Designing a minibinder for a DUF1722 protein

The target is a DUF1722 domain-containing protein from the TACK group of archaea, and the sequence shown may be one domain of it. Its binding site is a mostly helical surface that mixes hydrophobic, polar and charged side chains.

Target sequence: MLKEIPPLKVDSLSLADIHQFVYERFFEAKNHNDLNELIRFHTNNKYLFMAHSPNHLKKLGNLVANKNKDNPKEIFEKYYLIMRRLLQKNPTSRSHLNTVYHIVSHFSKDLTKEQKNEFLKIIENLKVDEKELRDILLTLKNWTMKFDKRYLIRQTYFLLFT

Starting binder, 78 residues: MTKKELFKKLMEKAKKNFPEEYKEFKKKKNPELMFFFVMTAAALSIEDDEDEELFDEFAGGGGLDDLDEEEIEEMLNE

All structures and binding outcomes here are predictions from modeled complexes, not measurements. Each variant is built on, and compared with, the best design so far, called the baseline. Swaps always name binder residues.

What does F55M+G63Q do, in helix 4 and the following loop? Result: predicted affinity is lower. The binder's F55 rests against target Y101 and S105, while methionine reaches only Y101. Q63 also gives up glycine's faint contact with target N98 and Y101. Either swap could be responsible.

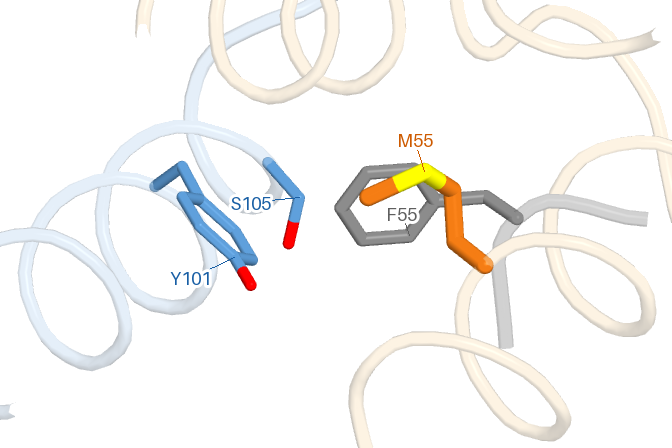
F55M near target Y101 and S105, with the old side chain gray, the new one orange and target residues blue. Throughout, dashed lines are the polar contacts of just the one model drawn; only those that persist from model to model count as bonds in the text.

How does E21F fare in helix 2? Result: the variant is predicted to bind more tightly and becomes the baseline. Glutamate only grazes target N117, whereas phenylalanine lies against N117, L120 and K121. The ring probably helps by covering the leucine and the hydrocarbon stem of the lysine.

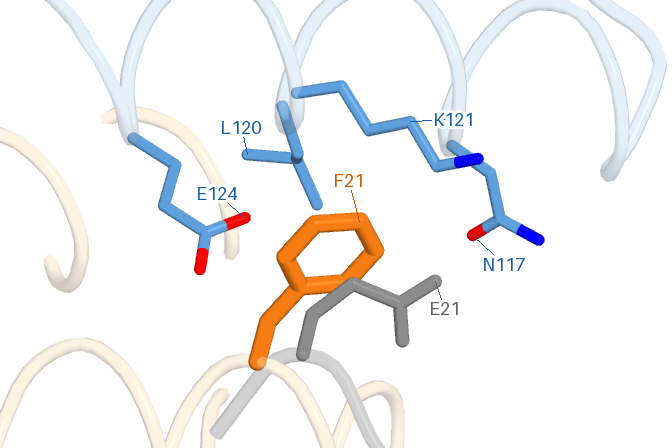
E21F with target N117, L120, K121 and E124.

What about A43I+L64G, in helix 3 and the loop after helix 4? Result: predicted affinity decreases. I43 adds target Y101 to alanine's contacts with V104 and S105. G64 trades leucine's packing against target R94 for backbone hydrogen bonds to R94 and Y101. Binder N17 and F18 lose target K113, so the bulkier isoleucine may shift the fit, though its effect is not isolated.

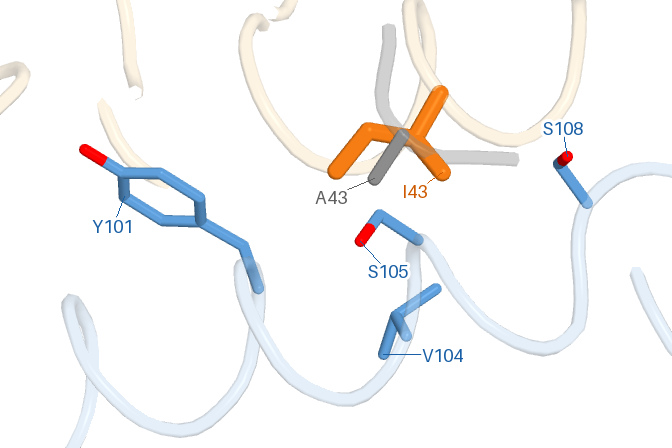
A43I with target Y101, V104, S105 and S108.

Does L64P+D65N, within that loop, make a difference? Result: predicted affinity is about the same, and the baseline stays. Proline loses leucine's contact with target R94, and position 65 merely brushes target N98 instead of R94. These loop contacts seem dispensable in this baseline.

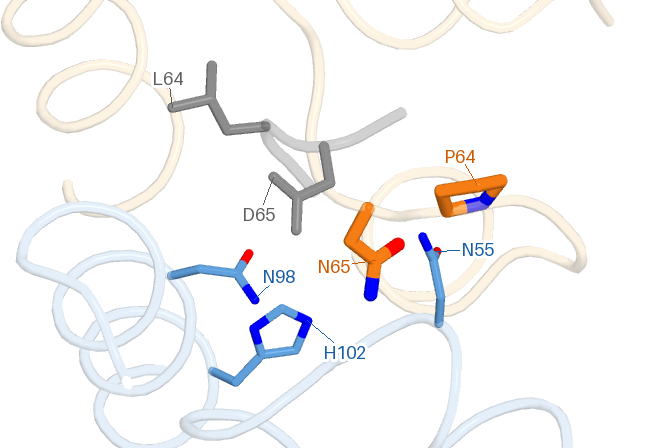
L64P+D65N near target N55, N98 and H102, with the old binder laid onto the new pose.

What happens when E24K reverses a charge in helix 2? Result: the variant is less likely to bind, by the model. Lysine replaces a like-charge pairing with target E124 by a salt bridge, which looks attractive on paper. However, binder F21 moves off target N117 and K121 toward I123, and that rearrangement may cost more than an exposed salt bridge returns.

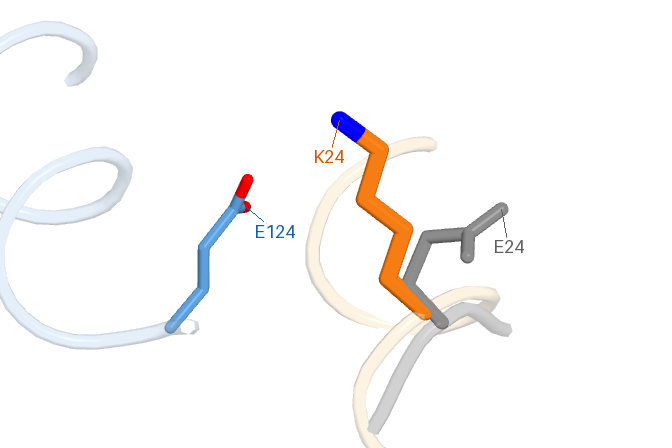
E24K beside target E124.

How does F21V+I46M compare, in helix 2 and the loop after helix 3? Result: it is predicted to bind more weakly. Valine only skims target N117 and L120, where the ring sits snugly. M46 keeps isoleucine's contact with target S105 and its backbone hydrogen bond to S108, so the shorter side chain at 21 is the likelier cause.

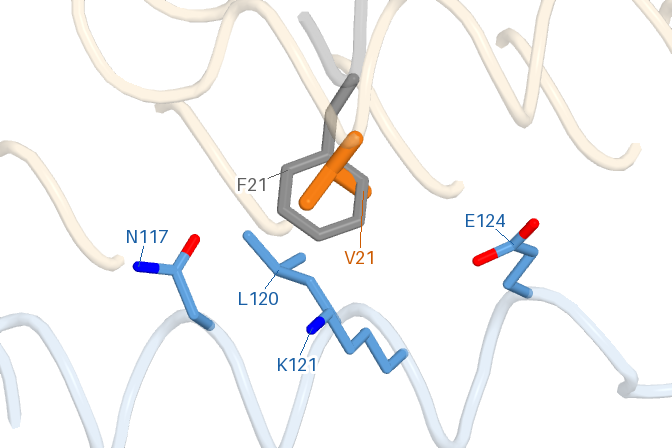
F21V with target N117, L120, K121 and E124.

What does A43F do in helix 3? Result: predicted affinity is lower. The ring reaches target Y101 and H102 and keeps S105, but leaves V104. Meanwhile, binder F55 loses both Y101 and S105. A large residue at 43 apparently displaces its neighbor, which fits the earlier variant carrying isoleucine.

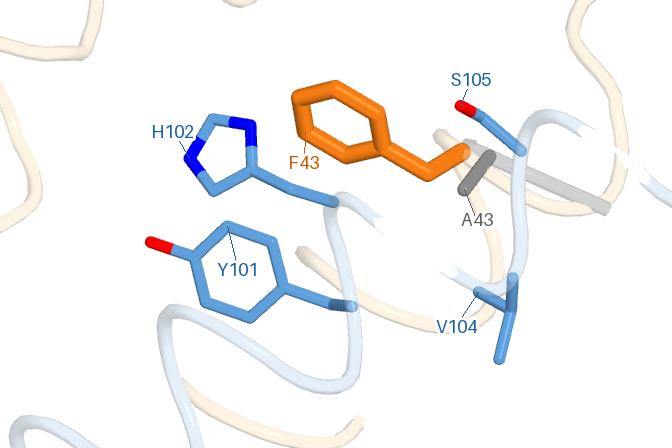
A43F with target Y101, H102, V104 and S105.

And E32Q+L44Q, both in helix 3? Result: predicted affinity hardly changes, so the baseline is kept. Q32 still leans on target R94, without the salt bridge. Q44 loses target L120 but retains V104, K116 and the backbone hydrogen bond to K116. Glutamine, uncharged and near leucine in size, seems an adequate stand-in.

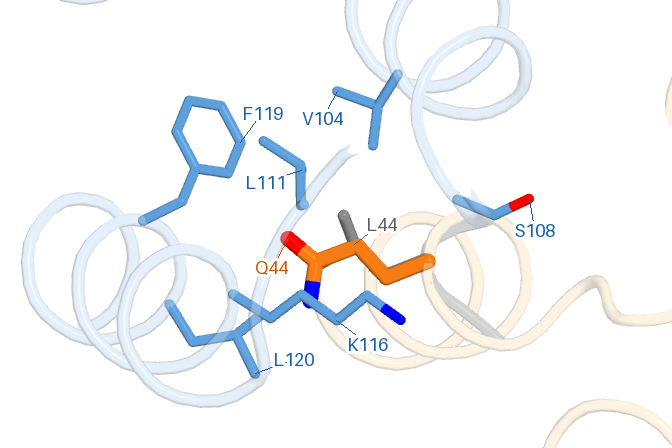
L44Q with target V104, K116, L120 and nearby residues.

What follows from F21Y+L44P, in helices 2 and 3? Result: the variant is far less likely to bind, by the model. It cannot be placed reliably on the target, so its contacts are unknown. Proline lacks the backbone NH that a helix needs and may distort helix 3, although tyrosine's added hydroxyl could contribute.

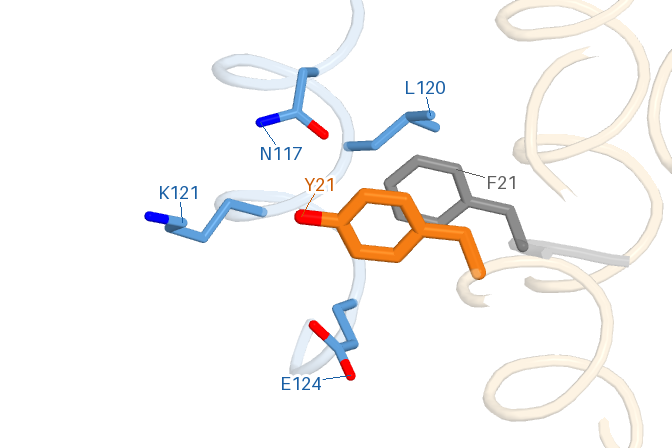
F21Y with target N117, L120, K121 and E124.

How does A59Q fare in helix 4? Result: predicted affinity decreases. Alanine touches target H102 and hydrogen bonds to it through the backbone. Glutamine also touches and hydrogen bonds to H102, so the contacts do not explain the decline.

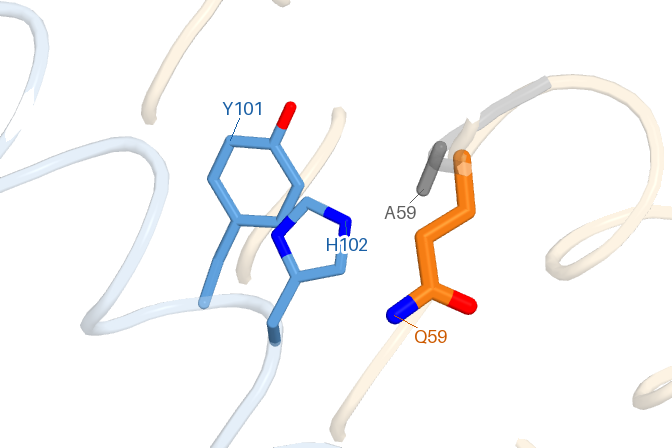
A59Q with target Y101 and H102.

What do the acidic swaps L44E+S45D do at the end of helix 3? Result: predicted affinity is much lower, and no dependable binding arrangement emerges. In the baseline, L44 nestles against target V104, K116 and L120, while S45 just grazes S108. Burying a charge beside hydrophobic residues is probably costly, but either acid may be responsible.

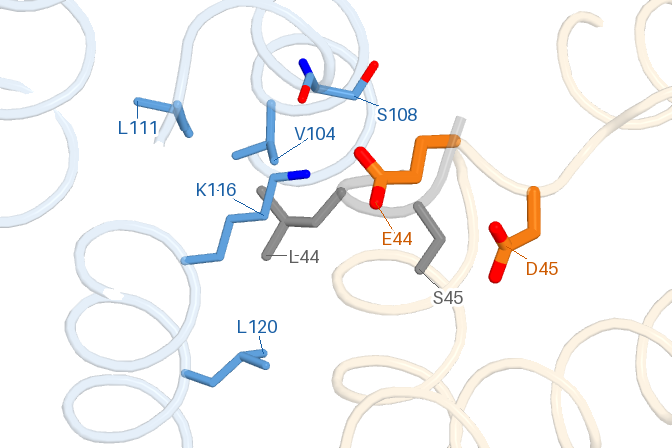
L44E+S45D near target V104, S108, K116 and L120, with the variant laid onto the earlier design's pose.

What about D56F+E69D, in helices 4 and 5? Result: predicted affinity increases, and both swaps enter the baseline. Neither old residue holds a consistent contact in the preceding baseline. Now F56 rests on target S105, D69 forms a salt bridge with target R94, and binder D65 also settles against R94. The gain could come from added packing, charge pairing or both.

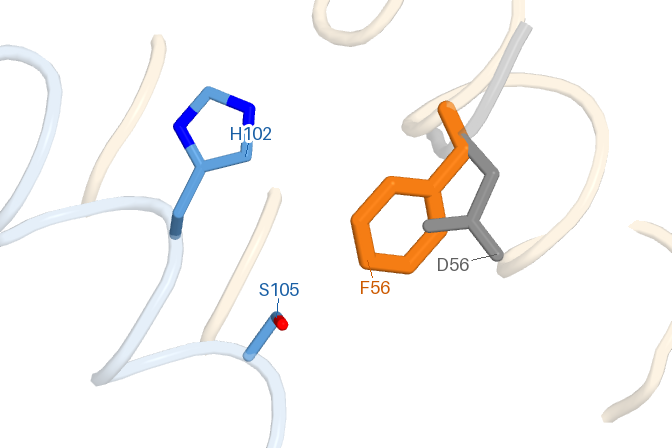
D56F with target H102 and S105.

How does I46E compare, in the loop after helix 3? Result: the variant is predicted to bind far more weakly. Glutamate touches target K109 and forms a salt bridge with K116, but the backbone hydrogen bond to S108 disappears, and binder F18 loses K116. The new charge pair may pull the loop and the lysine out of a better arrangement.

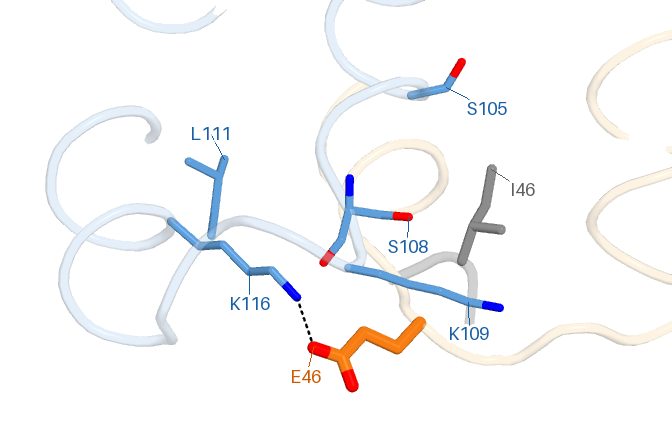
I46E with target S108, K109, K116 and nearby residues.

What does F21E+L44W do, in helices 2 and 3? Result: predicted affinity falls sharply. E21 keeps only target L120 from the ring's contacts, undoing the earlier favorable swap. Tryptophan extends beyond leucine's partners to target S108, L111, F119 and W143, but the backbone hydrogen bond to K116 is lost. Both the missing ring at 21 and crowding at 44 may matter.

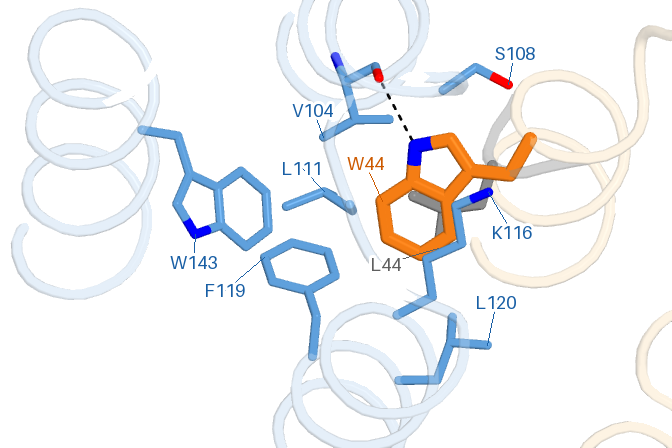
L44W with target V104, L111, K116, F119, W143 and nearby residues.

And L44Y on its own? Result: predicted affinity is much lower. Tyrosine keeps leucine's contacts and adds target L111 and F119. Yet binder I46 loses its hydrogen bond to target S108, and binder K28 loses its bond to the backbone of target E124. An oversized side chain here seems to unsettle the wider interface, even while touching more of the target.

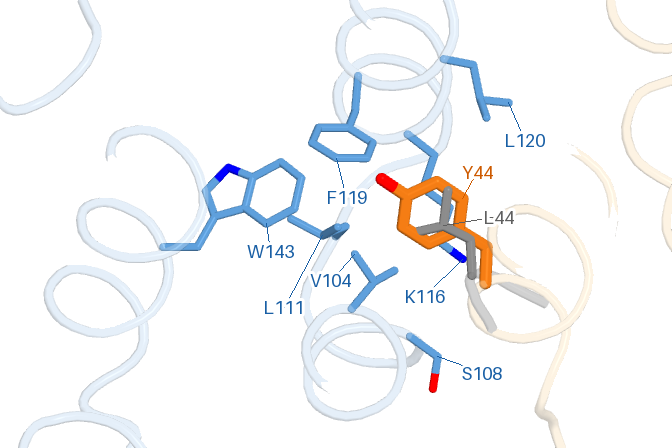
L44Y with target V104, L111, K116, F119, L120 and nearby residues.

What happens with E24L in helix 2? Result: the variant is about as likely to bind, by the model, and the baseline stands. Leucine removes the like charge near target E124 and makes only glancing contact with it. Taken with the lysine variant, this suggests that the repulsion costs little.

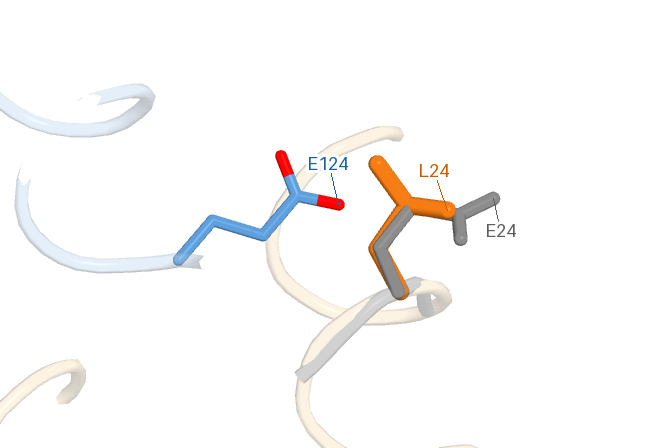
E24L beside target E124.

How does F55H+L64A fare, in helix 4 and the following loop? Result: predicted affinity decreases greatly. Histidine loses phenylalanine's hold on target Y101 and S105. Alanine loses leucine's contacts with target R94 and L97 and its backbone hydrogen bond to Y101. Since an earlier baseline tolerates proline at 64, the polar ring at 55 is the stronger suspect, though neither swap is tested alone.

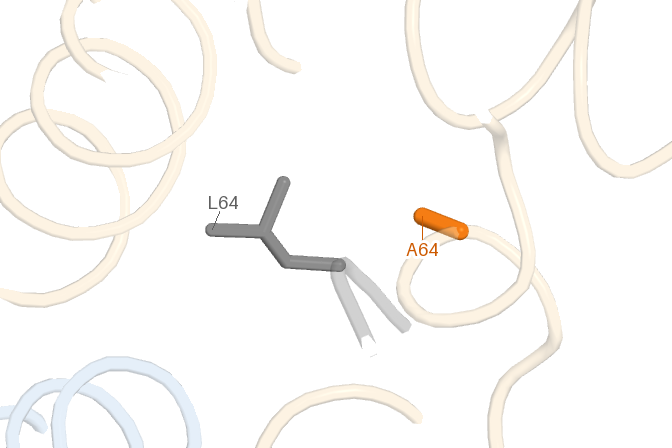
L64A, with the old binder laid onto the new pose and no target residue close enough to draw.

What does F25L+D66N do, in helix 2 and the loop before helix 5? Result: predicted affinity is essentially unchanged, and the baseline remains. L25 keeps target E124 but loses I123, which binder L33 now touches, perhaps compensating. Position 66 only brushes target N55 with either side chain.

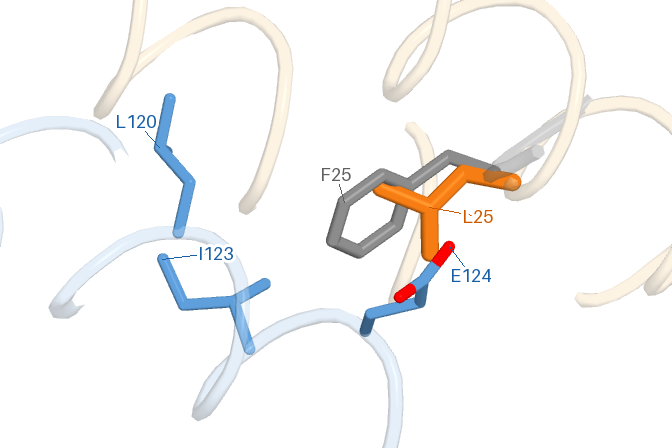
F25L with target L120, I123 and E124.

The best design overall carries E21F+D56F+E69D. Its predicted affinity is higher than the starting binder's, and its interface is modeled with confidence.

Final binder: MTKKELFKKLMEKAKKNFPEFYKEFKKKKNPELMFFFVMTAAALSIEDDEDEELFFEFAGGGGLDDLDDEEIEEMLNE

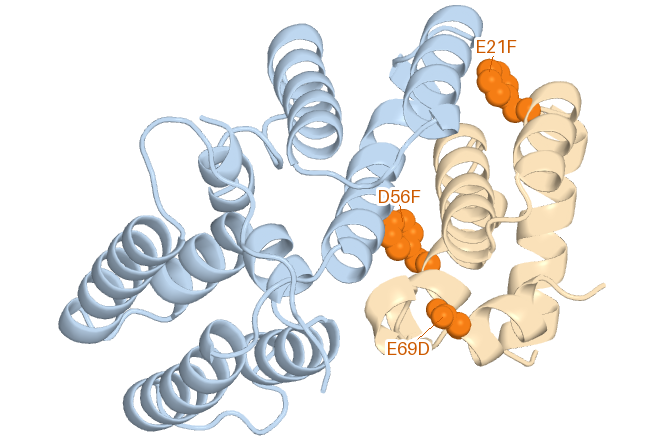
The final complex, with the target pale blue, the binder pale orange and side chains that differ from the start as orange spheres.

What does this target want from a binder? The predictions favor a closely fitted, largely hydrophobic helix 3. Binder F36, F37, M39 and T40, none of them varied here, together cover target L97, V100, Y101, F119, L120, I123 and L126. Beside them, position 43 does best as a small alanine. Position 44 suits a medium, uncharged side chain such as leucine against target V104, K116 and L120, with glutamine apparently tolerated.

Around that core, the predictions favor phenylalanine at binder 21, over target N117, L120 and K121, and probably at 55, against Y101 and S105. They also favor F56 and D69 as a pair, meeting target S105 and R94 respectively. Binder I46 and A59 are worth keeping, along with their backbone hydrogen bonds to target S108 and H102.

The predictions argue against bulk at binder 43, large aromatics at 44, glutamate at 46 and lysine at 24. Proline at 44 and acids at 44 and 45 are also suspect, though tested only in combinations. In these models, an extra contact or salt bridge is a poor trade when it disturbs the packing and hydrogen bonds already in place.